Design review of a minibinder against the antidote protein HigA

The surface covered by the starting binder centered on a helix near the target's N-terminus, where glutamates surrounded a small nonpolar patch, and on the proline-containing loop leading into it. The target was a bacterial addiction module antidote protein of the HigA family, and the binder was a helical minibinder of 84 residues. No experiment stands behind the structures or binding outcomes described here; all are computed predictions.

Target sequence: MNTKTIPEPHPGEILLEEYIKPAGVTPYRVAKDSGISQPTMNQIVNGKRPISTETALRLATYFSTSCELWVNLQKNYDLRIAERDLLPRIQAEVKPLQLGAA

Starting binder sequence: SDKEELKKLLKKMAKVVKKLRKKRDDKDALKEFKELADKVKDLAKKVPGVDEFFFEAMARAFGAGRDRYAIFIYEIIKDYDKSL

Backbone model:
Amino acid sequence: MNTKTIPEPHPGEILLEEYIKPAGVTPYRVAKDSGISQPTMNQIVNGKRPISTETALRLATYFSTSCELWVNLQKNYDLRIAERDLLPRIQAEVKPLQLGAA
Amino acid sequence: SDKEELKKLLKKMAKVVKKLRKKRDDKDALKEFKELADKVKDLAKKVPGVDEFFFEAMARAFGAGRDRYAIFIYEIIKDYDKSL
Repeated sequence: MNTKTIPEPHPGEILLEEYIKPAGVTPYRVAKDSGISQPTMNQIVNGKRPISTETALRLATYFSTSCELWVNLQKNYDLRIAERDLLPRIQAEVKPLQLGAA
Repeated sequence: SDKEELKKLLKKMAKVVKKLRKKRDDKDALKEFKELADKVKDLAKKVPGVDEFFFEAMARAFGAGRDRYAIFIYEIIKDYDKSL
């Protein structure tokens, strides 16, 4: 088996598996104590909703991390998915600006 | 300097990640990655302008046996190398 692609983990997977579970708490308790709605938390940990900047601030405060951790996990996930799913079409539609660069 | 040592460790990690992309269950490479991840986590606390929490997240994921998460986080950290 020689697959070179690494599946992109949604930031919600990292939140659940590396922060919530090891802390011995549930997504329910994290949402309650951090002010994130239960539906939003469920969607995030199931990979169905992005971590917004407000949610990133709440998680950073709750878990004593930087906000940048959560923001950049989400940004990089979004970019890698977009590069996979959107970029080939965009490259067919949009030509690079041609400056005397050359 | 701590910045230069961090760059050196990140270059070593890149080589180990290349091995892991070829063989995910390479036990020697996984052990080396963990040792490097722990070293860079501690070192990142000393380098101004580096967000130590990325290195901590990477070390957590690897310590839990979730090398897929750790490699993803490493790729984010790799961009720090360009800015260092």

In the starting model, Tyr69 in the binder's fourth helix lay against target Pro9, Glu13, Ile14 and Glu18. Beside it, binder Arg68 touched target Ile6 and Pro9 and formed a salt bridge with Glu13, while binder Phe72 met target Ile14 and Leu73. From the binder's third helix, Arg60 hydrogen-bonded to the backbone of target Glu18, and Ala61 rested against the same residue. Binder Arg66, in the connecting loop, paired with target Glu17 and Glu18. Each mutant was made from, and compared with, the best design up to that point, called the baseline.

Mutant 1. Y69S, in the binder's fourth helix, was predicted to diminish binding. The tyrosine ring had spanned target Pro9, Glu13, Ile14 and Glu18, and with serine the binder could not be placed reliably. Serine kept a hydroxyl but probably lacked the reach and broad face to cover this patch. The starting design remained the baseline.

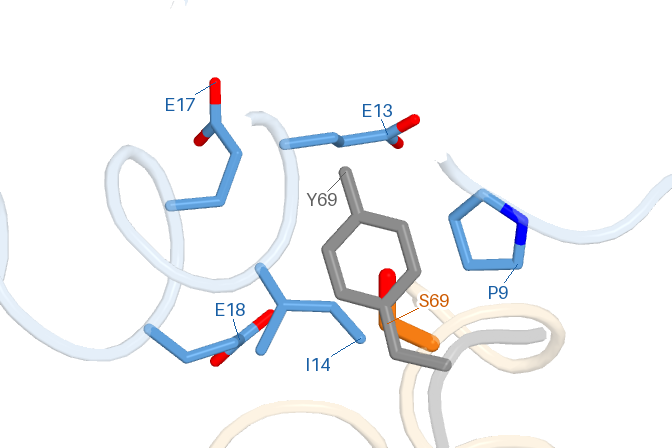
Y69S is shown with the old side chain in gray, the new one in orange, and target Pro9, Glu13, Ile14, Glu17 and Glu18 in blue. Only one of the repeated predictions is pictured each time, with dashes for its possible hydrogen bonds; the description keeps to bonds found in a majority of the models.

Mutant 2. With F54S in the third helix and I76A in the fourth, predicted affinity rose. Neither large side chain had held a steady target contact. In a shifted pose, binder Ser54 hydrogen-bonded to target Tyr19 and touched Leu69, while binder Ala76 settled against target Leu69, Asn72 and Leu73, its backbone hydrogen-bonding to Asn72. Binder Asp51 gained contacts with target Thr65 and the Ser66 backbone, although binder Phe72 left target Ile14 and Leu73, and binder Arg21 approached the like-charged target Arg80. The smaller residues may have allowed a closer fit, but their contributions could not be separated. Both edits entered the baseline.

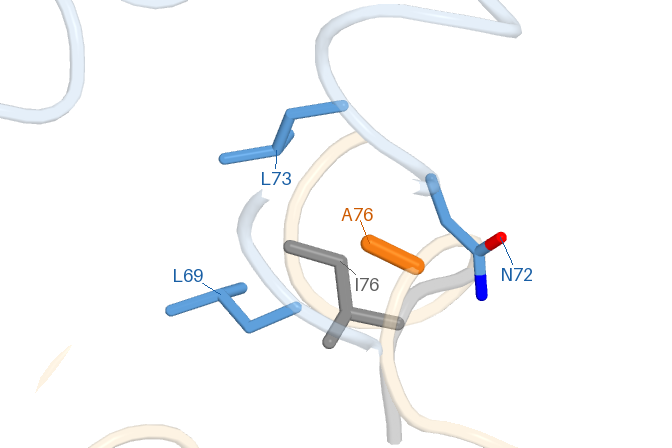
I76A is shown with target Leu69, Asn72 and Leu73, the old binder laid onto the new pose.

Mutant 3. D51H, in the loop before the third helix, together with A61R within that helix, was computed to be strongly unfavorable. Binder Asp51 had touched target Thr65 and Ser66, hydrogen-bonding to both the backbone and side chain of the serine, and binder Ala61 had sat against target Glu18. No dependable complex emerged, so lost hydrogen bonds and crowding by arginine were both possible causes. Neither edit was kept.

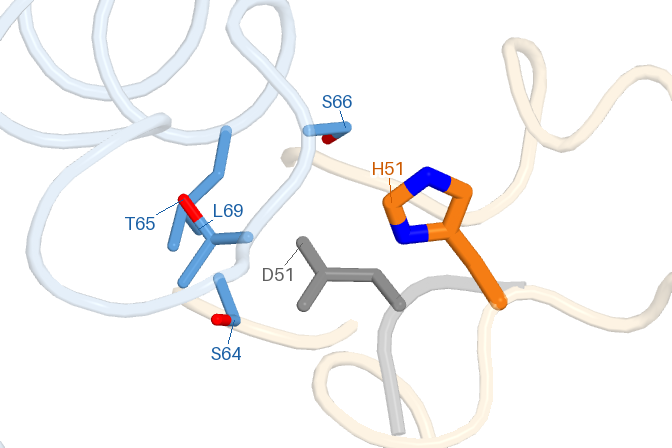
D51H is shown beside target Ser64, Thr65, Ser66 and Leu69.

Mutant 4. The loop edits R24M and D51N decreased predicted affinity. Binder Met24 touched target Ile6 as the arginine had. Binder Asn51 still met target Thr65 but traded the Ser66 hydrogen bonds for one to the Ser64 backbone, and binder Ser54 lost target Tyr19 and Leu69. Asparagine replaces one accepting oxygen with a donor group, which may have redirected the loop, though R24M could also have contributed. The baseline stood.

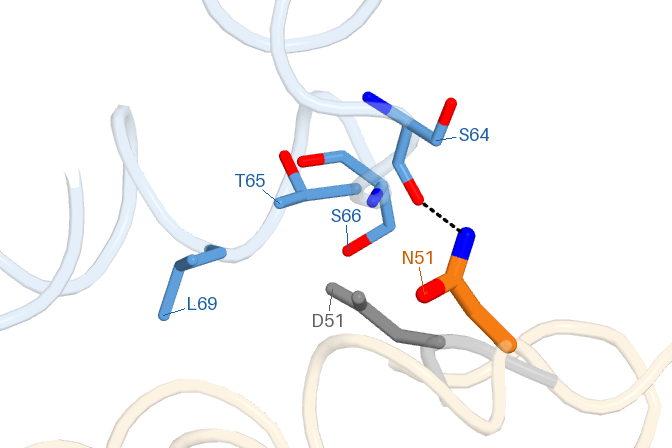
D51N is shown with target Ser64, Thr65, Ser66 and Leu69.

Mutant 5. When A61Y was made alone in the third helix, predicted affinity fell sharply, and the edit was dropped. The alanine methyl had fitted against target Glu18, whereas the tyrosine mutant had no well-defined position on the target. This suggested too little room for a large side chain, consistent with the arginine in mutant 3.

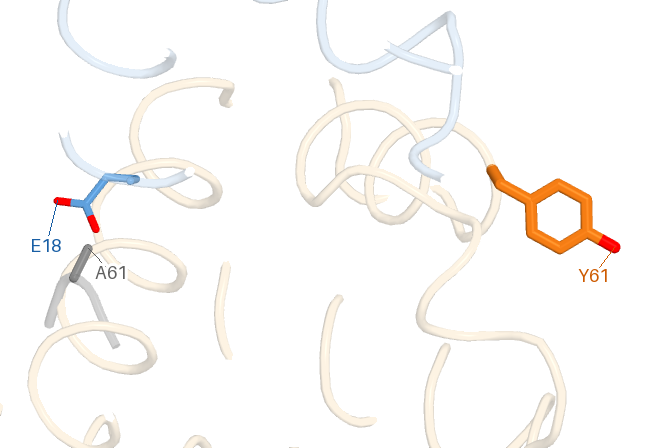
A61Y is shown near target Glu18, the mutant laid onto the earlier design's pose.

Mutant 6. Y80R, in the binder's C-terminal loop, left predicted affinity about the same. Tyrosine had lain against target Ser66 and Glu68, and arginine retained only Ser66, forming no salt bridge with the glutamate despite its opposite charge. The aromatic ring therefore seemed dispensable, but the baseline kept Tyr80.

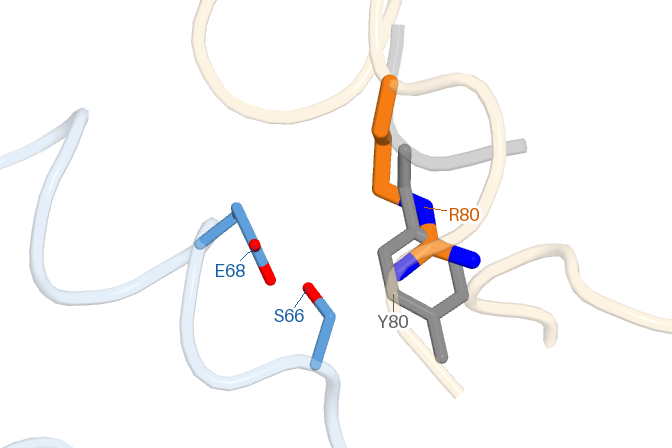
Y80R is shown beside target Ser66 and Glu68.

Mutant 7. Pairing S54L in the third helix with I77T in the fourth was computed to be unfavorable. Binder Thr77 still touched target Leu69, as isoleucine had. Binder Leu54, however, made no lasting contact where serine had engaged target Tyr19 and Leu69, and binder Asp51 lost its packing with target Thr65 and its hydrogen bonds to Ser66. A larger residue without a hydroxyl may have disturbed the neighboring loop, although neither edit was isolated. Both were set aside.

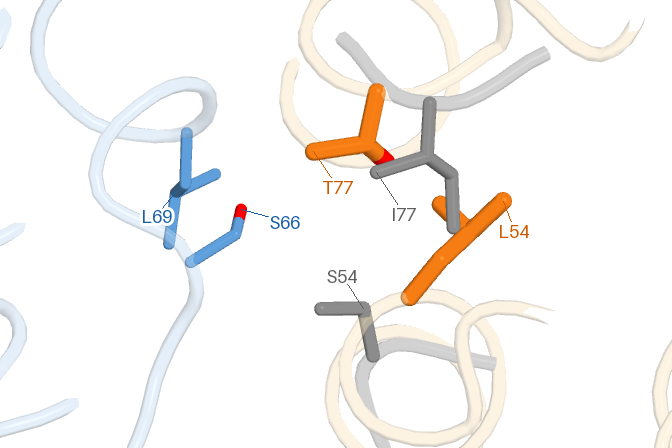
S54L and I77T are shown with target Ser66 and Leu69, the old binder laid onto the new pose.

Mutant 8. R21I in the first helix and R24A in the following loop were predicted to diminish binding greatly. Binder Arg21 had been near target Arg80, and binder Arg24 had leaned on target Ile6. Removing a like-charge pair might have been expected to help, yet the mutant gave no trustworthy docked structure. Lost cover over target Ile6 was one possible reason. The baseline retained both arginines.

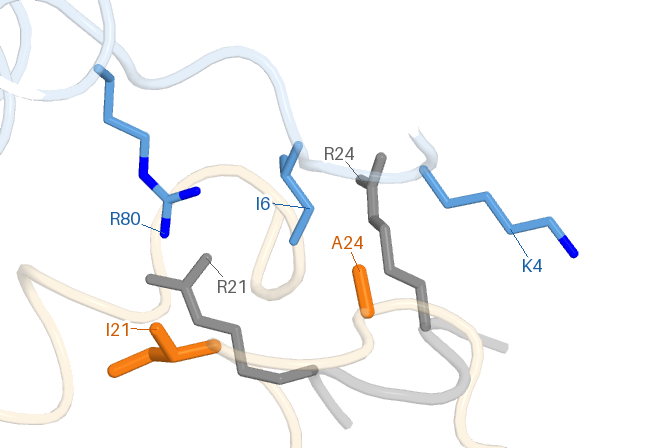
R21I and R24A are shown with target Lys4, Ile6 and Arg80.

Mutant 9. After I73R in the fourth helix, predicted affinity decreased steeply. Binder Ile73 had nestled against target Ile14 and Glu18, and with arginine the binding arrangement became uncertain. Although a glutamate was close, the site apparently called for compact nonpolar packing, which a long charged side chain would supply poorly. The isoleucine stayed.

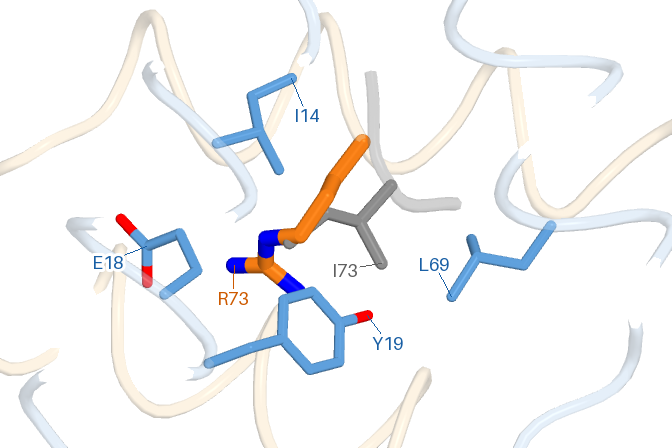
I73R is shown among target Ile14, Glu18, Tyr19 and Leu69.

Mutant 10. A76V, also in the fourth helix, was computed to be highly unfavorable. Valine still touched target Leu69, Asn72 and Leu73, but the backbone hydrogen bond to Asn72 disappeared, and binder Asp51 lost its hold on target Ser66. The added bulk probably propped the helix away from the target enough to break polar contacts. Alanine remained in the baseline.

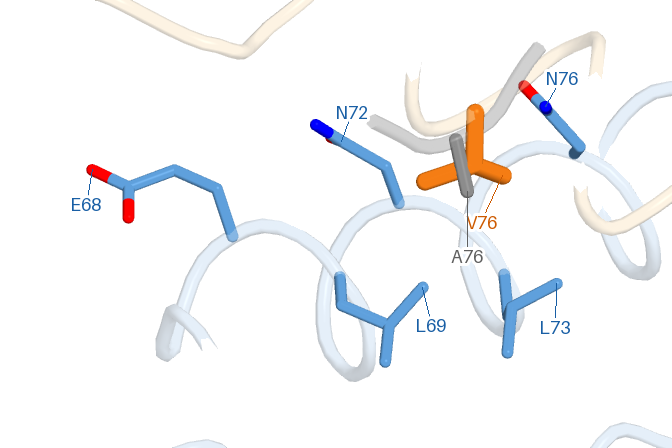
A76V is shown with target Glu68, Leu69, Asn72, Leu73 and Asn76.

Mutant 11. The adjacent fourth-helix edits A76K and I77Y brought a large fall in predicted affinity and were not kept. Both original residues had rested on target Leu69, with binder Ala76 also meeting target Asn72 and Leu73. The mutant could not be docked with confidence. Crowding would fit the result with valine, though either edit could have been responsible.

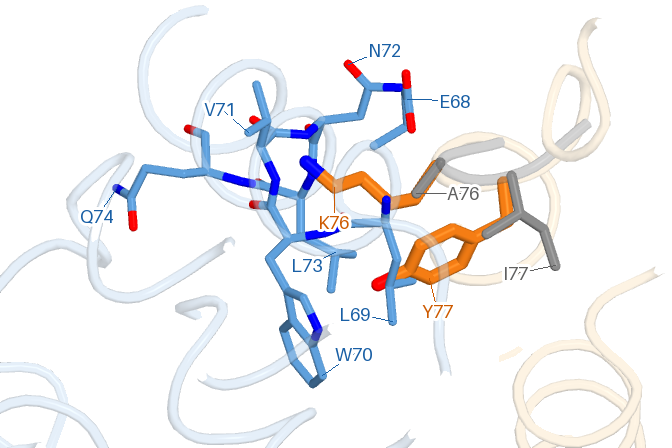
A76K and I77Y are shown with target residues Glu68 through Gln74, the mutant laid onto the earlier design's pose.

Mutant 12. R21G in the first helix, combined with the loop edit D51P, was predicted to diminish binding severely. No reliable bound model remained to inspect. Proline could not reproduce the aspartate's side-chain hydrogen bonding at target Ser66, and glycine, while removing the charge near target Arg80, may have loosened the binder's helix. The baseline was unchanged.

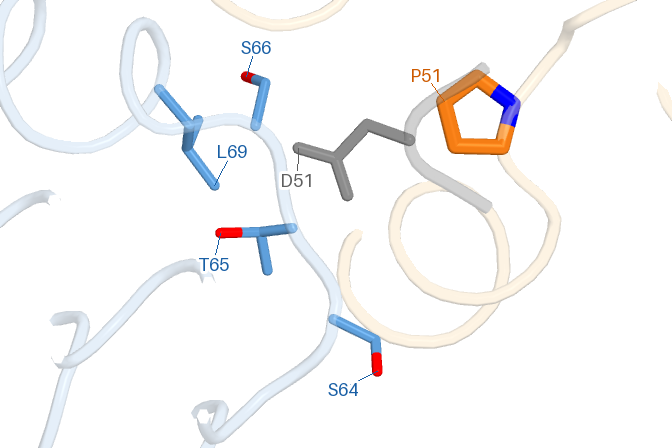
D51P is shown near target Ser64, Thr65, Ser66 and Leu69.

Mutant 13. With S54L in the third helix and R66K in the next loop, predicted affinity fell far below the baseline's. Binder Ser54 had hydrogen-bonded to target Tyr19, and binder Arg66 had formed a salt bridge with target Glu18; the mutant's placement was unresolved. Leucine again removed the hydroxyl, while lysine kept the charge with a different geometry, so both may have mattered. Neither was carried forward.

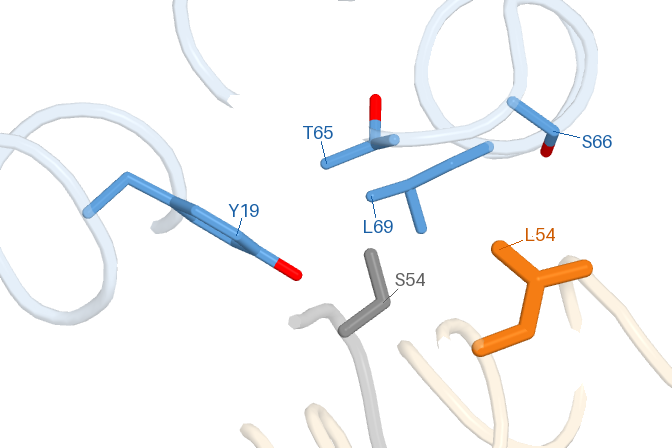
S54L is shown with target Tyr19, Thr65, Ser66 and Leu69.

Mutant 14. The single loop edit D51G decreased predicted affinity and was discarded. Glycine kept none of the aspartate's steady contacts with target Thr65 and Ser66, and binder Ser54 also let go of target Tyr19 and Leu69. Together with mutants 4 and 7, this suggested that binder Asp51 and Ser54 helped position each other.

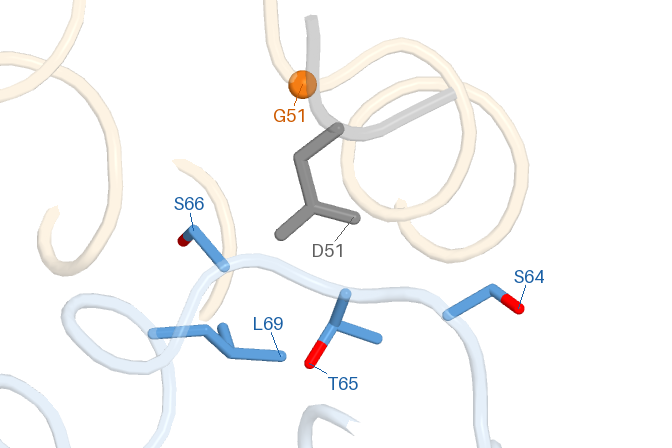
D51G is shown beside target Ser64, Thr65, Ser66 and Leu69.

Mutant 15. S54V, alone in the third helix, was computed to be very unfavorable. Serine had bonded to target Tyr19 and touched Leu69, whereas valine yielded no convincing complex. A branched side chain with no hydroxyl apparently suited this spot poorly, despite the nonpolar leucine opposite it. The baseline kept Ser54.

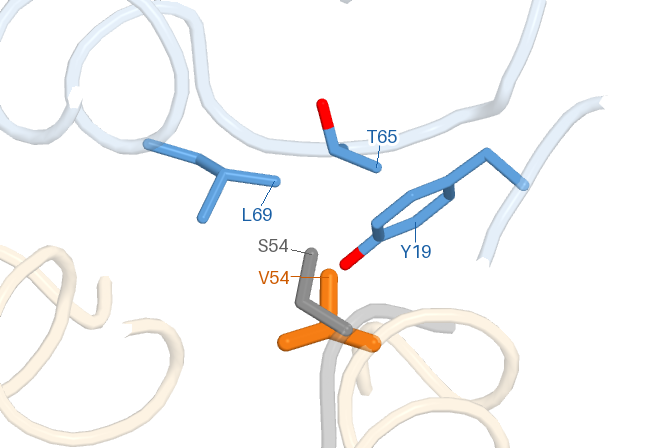
S54V is shown with target Tyr19, Thr65 and Leu69.

Mutant 16. D67I, at the start of the fourth helix, was predicted to boost binding greatly. Neither aspartate nor isoleucine touched the target consistently, and the only gain was packing between neighboring binder Arg68 and target Pro9. The contacts did not explain so large a change, though removing a negative charge may have helped against an acidic surface. This mutant became the baseline.

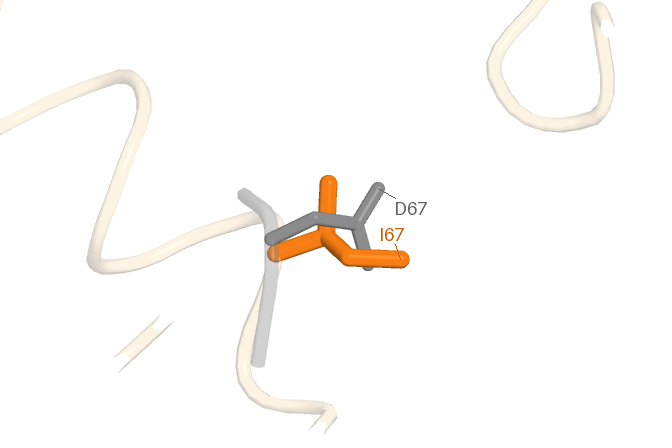
D67I is shown with no target residue close enough to be drawn.

Mutant 17. S54F in the third helix and Y69R in the fourth sharply decreased predicted affinity. Binder Phe54 touched target Tyr19 and Leu69 without serine's hydrogen bond. Binder Arg69 formed salt bridges with target Glu13 and Glu18 but gave up the tyrosine's contact with Ile14. Binder Phe72 gained target Leu73 and Tyr77, while binder Ala76 and Ile77 both lost target Leu69. The new interactions apparently could not repay the disrupted fit, and neither edit was retained.

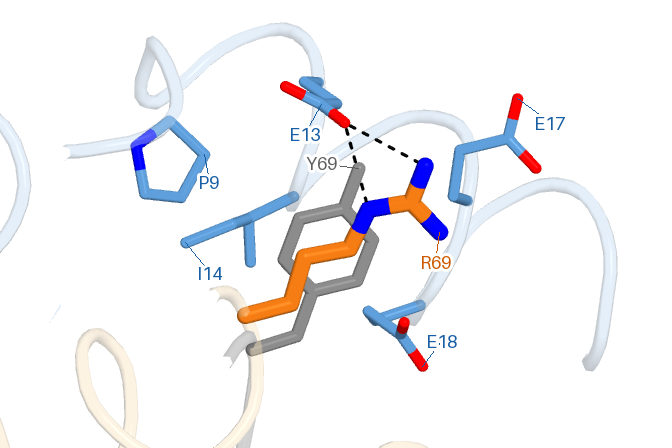
Y69R is shown among target Pro9, Glu13, Ile14, Glu17 and Glu18.

Mutant 18. K82R, near the binder's C-terminus, was computed to be roughly neutral. Lysine had formed a salt bridge with target Glu68, whereas arginine found no stable partner. That ion pair probably contributed little, as is common at a flexible chain end. Lys82 stayed in the baseline.

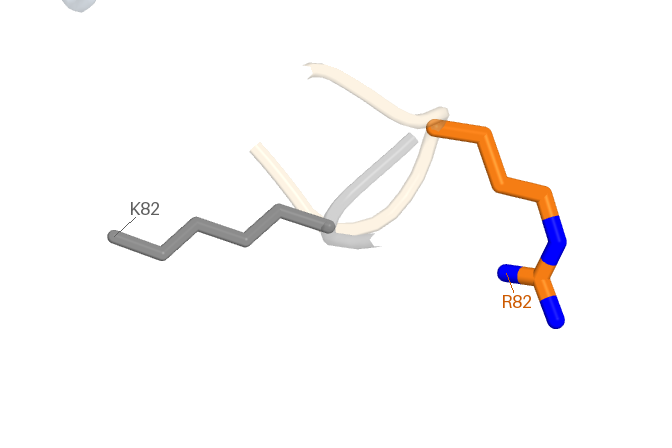
K82R is shown with the old binder laid onto the new pose and no target residue near enough to be drawn.

Mutant 19. With R24F in the loop after the first helix and F53H in the third helix, predicted affinity increased. Binder Phe24 preserved the contact with target Ile6, and binder His53 replaced packing against target Ser64 with a hydrogen bond to its backbone. Binder Arg68 lost its contact with target Pro9. A nonpolar ring against isoleucine and a polar ring against backbone were both plausible gains, but neither was tested alone. Both edits were carried forward.

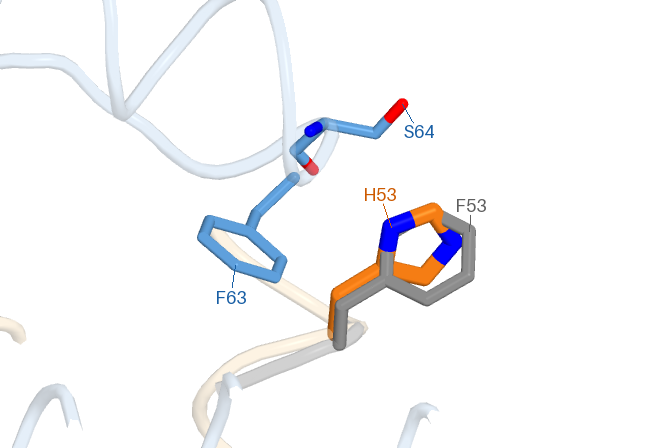
F53H is shown beside target Phe63 and Ser64.

Mutant 19 was the best design overall, carrying R24F, F53H, F54S, D67I and I76A. Its interface was modelled with confidence, and its predicted affinity was far above that of the starting design.

Final binder sequence: SDKEELKKLLKKMAKVVKKLRKKFDDKDALKEFKELADKVKDLAKKVPGVDEHSFEAMARAFGAGRIRYAIFIYEAIKDYDKSL

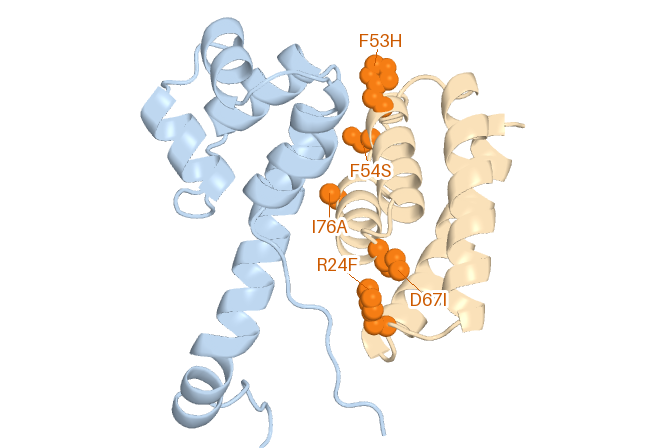
The whole final complex is shown with the target in pale blue, the binder in pale orange, and the side chains that differ from the start as orange spheres.

Against the target's N-terminal helix, the predictions favored fitted packing: a broad aromatic residue at binder position 69, a nonpolar one at 73 against target Ile14, and a small one at 61 against target Glu18. Binder Arg60 and Arg66 supplied polar contacts to that glutamate, but mutants placing arginine at binder positions 61, 69 or 73 all lost predicted affinity.

Around target Tyr19 and the stretch from Ser64 to Leu73, the predictions favored short side chains and well-placed hydrogen bonds, namely binder Asp51, Ser54 and Ala76. They also favored isoleucine over aspartate at binder position 67 and, as a pair, binder Phe24 and His53, while positions 80 and 82 tolerated arginine. The changes they argued against were replacing binder Asp51 or Tyr69, putting charge at position 73, and adding bulk at 54, 61 or 76. At 54 and 76, even valine carried a large predicted cost.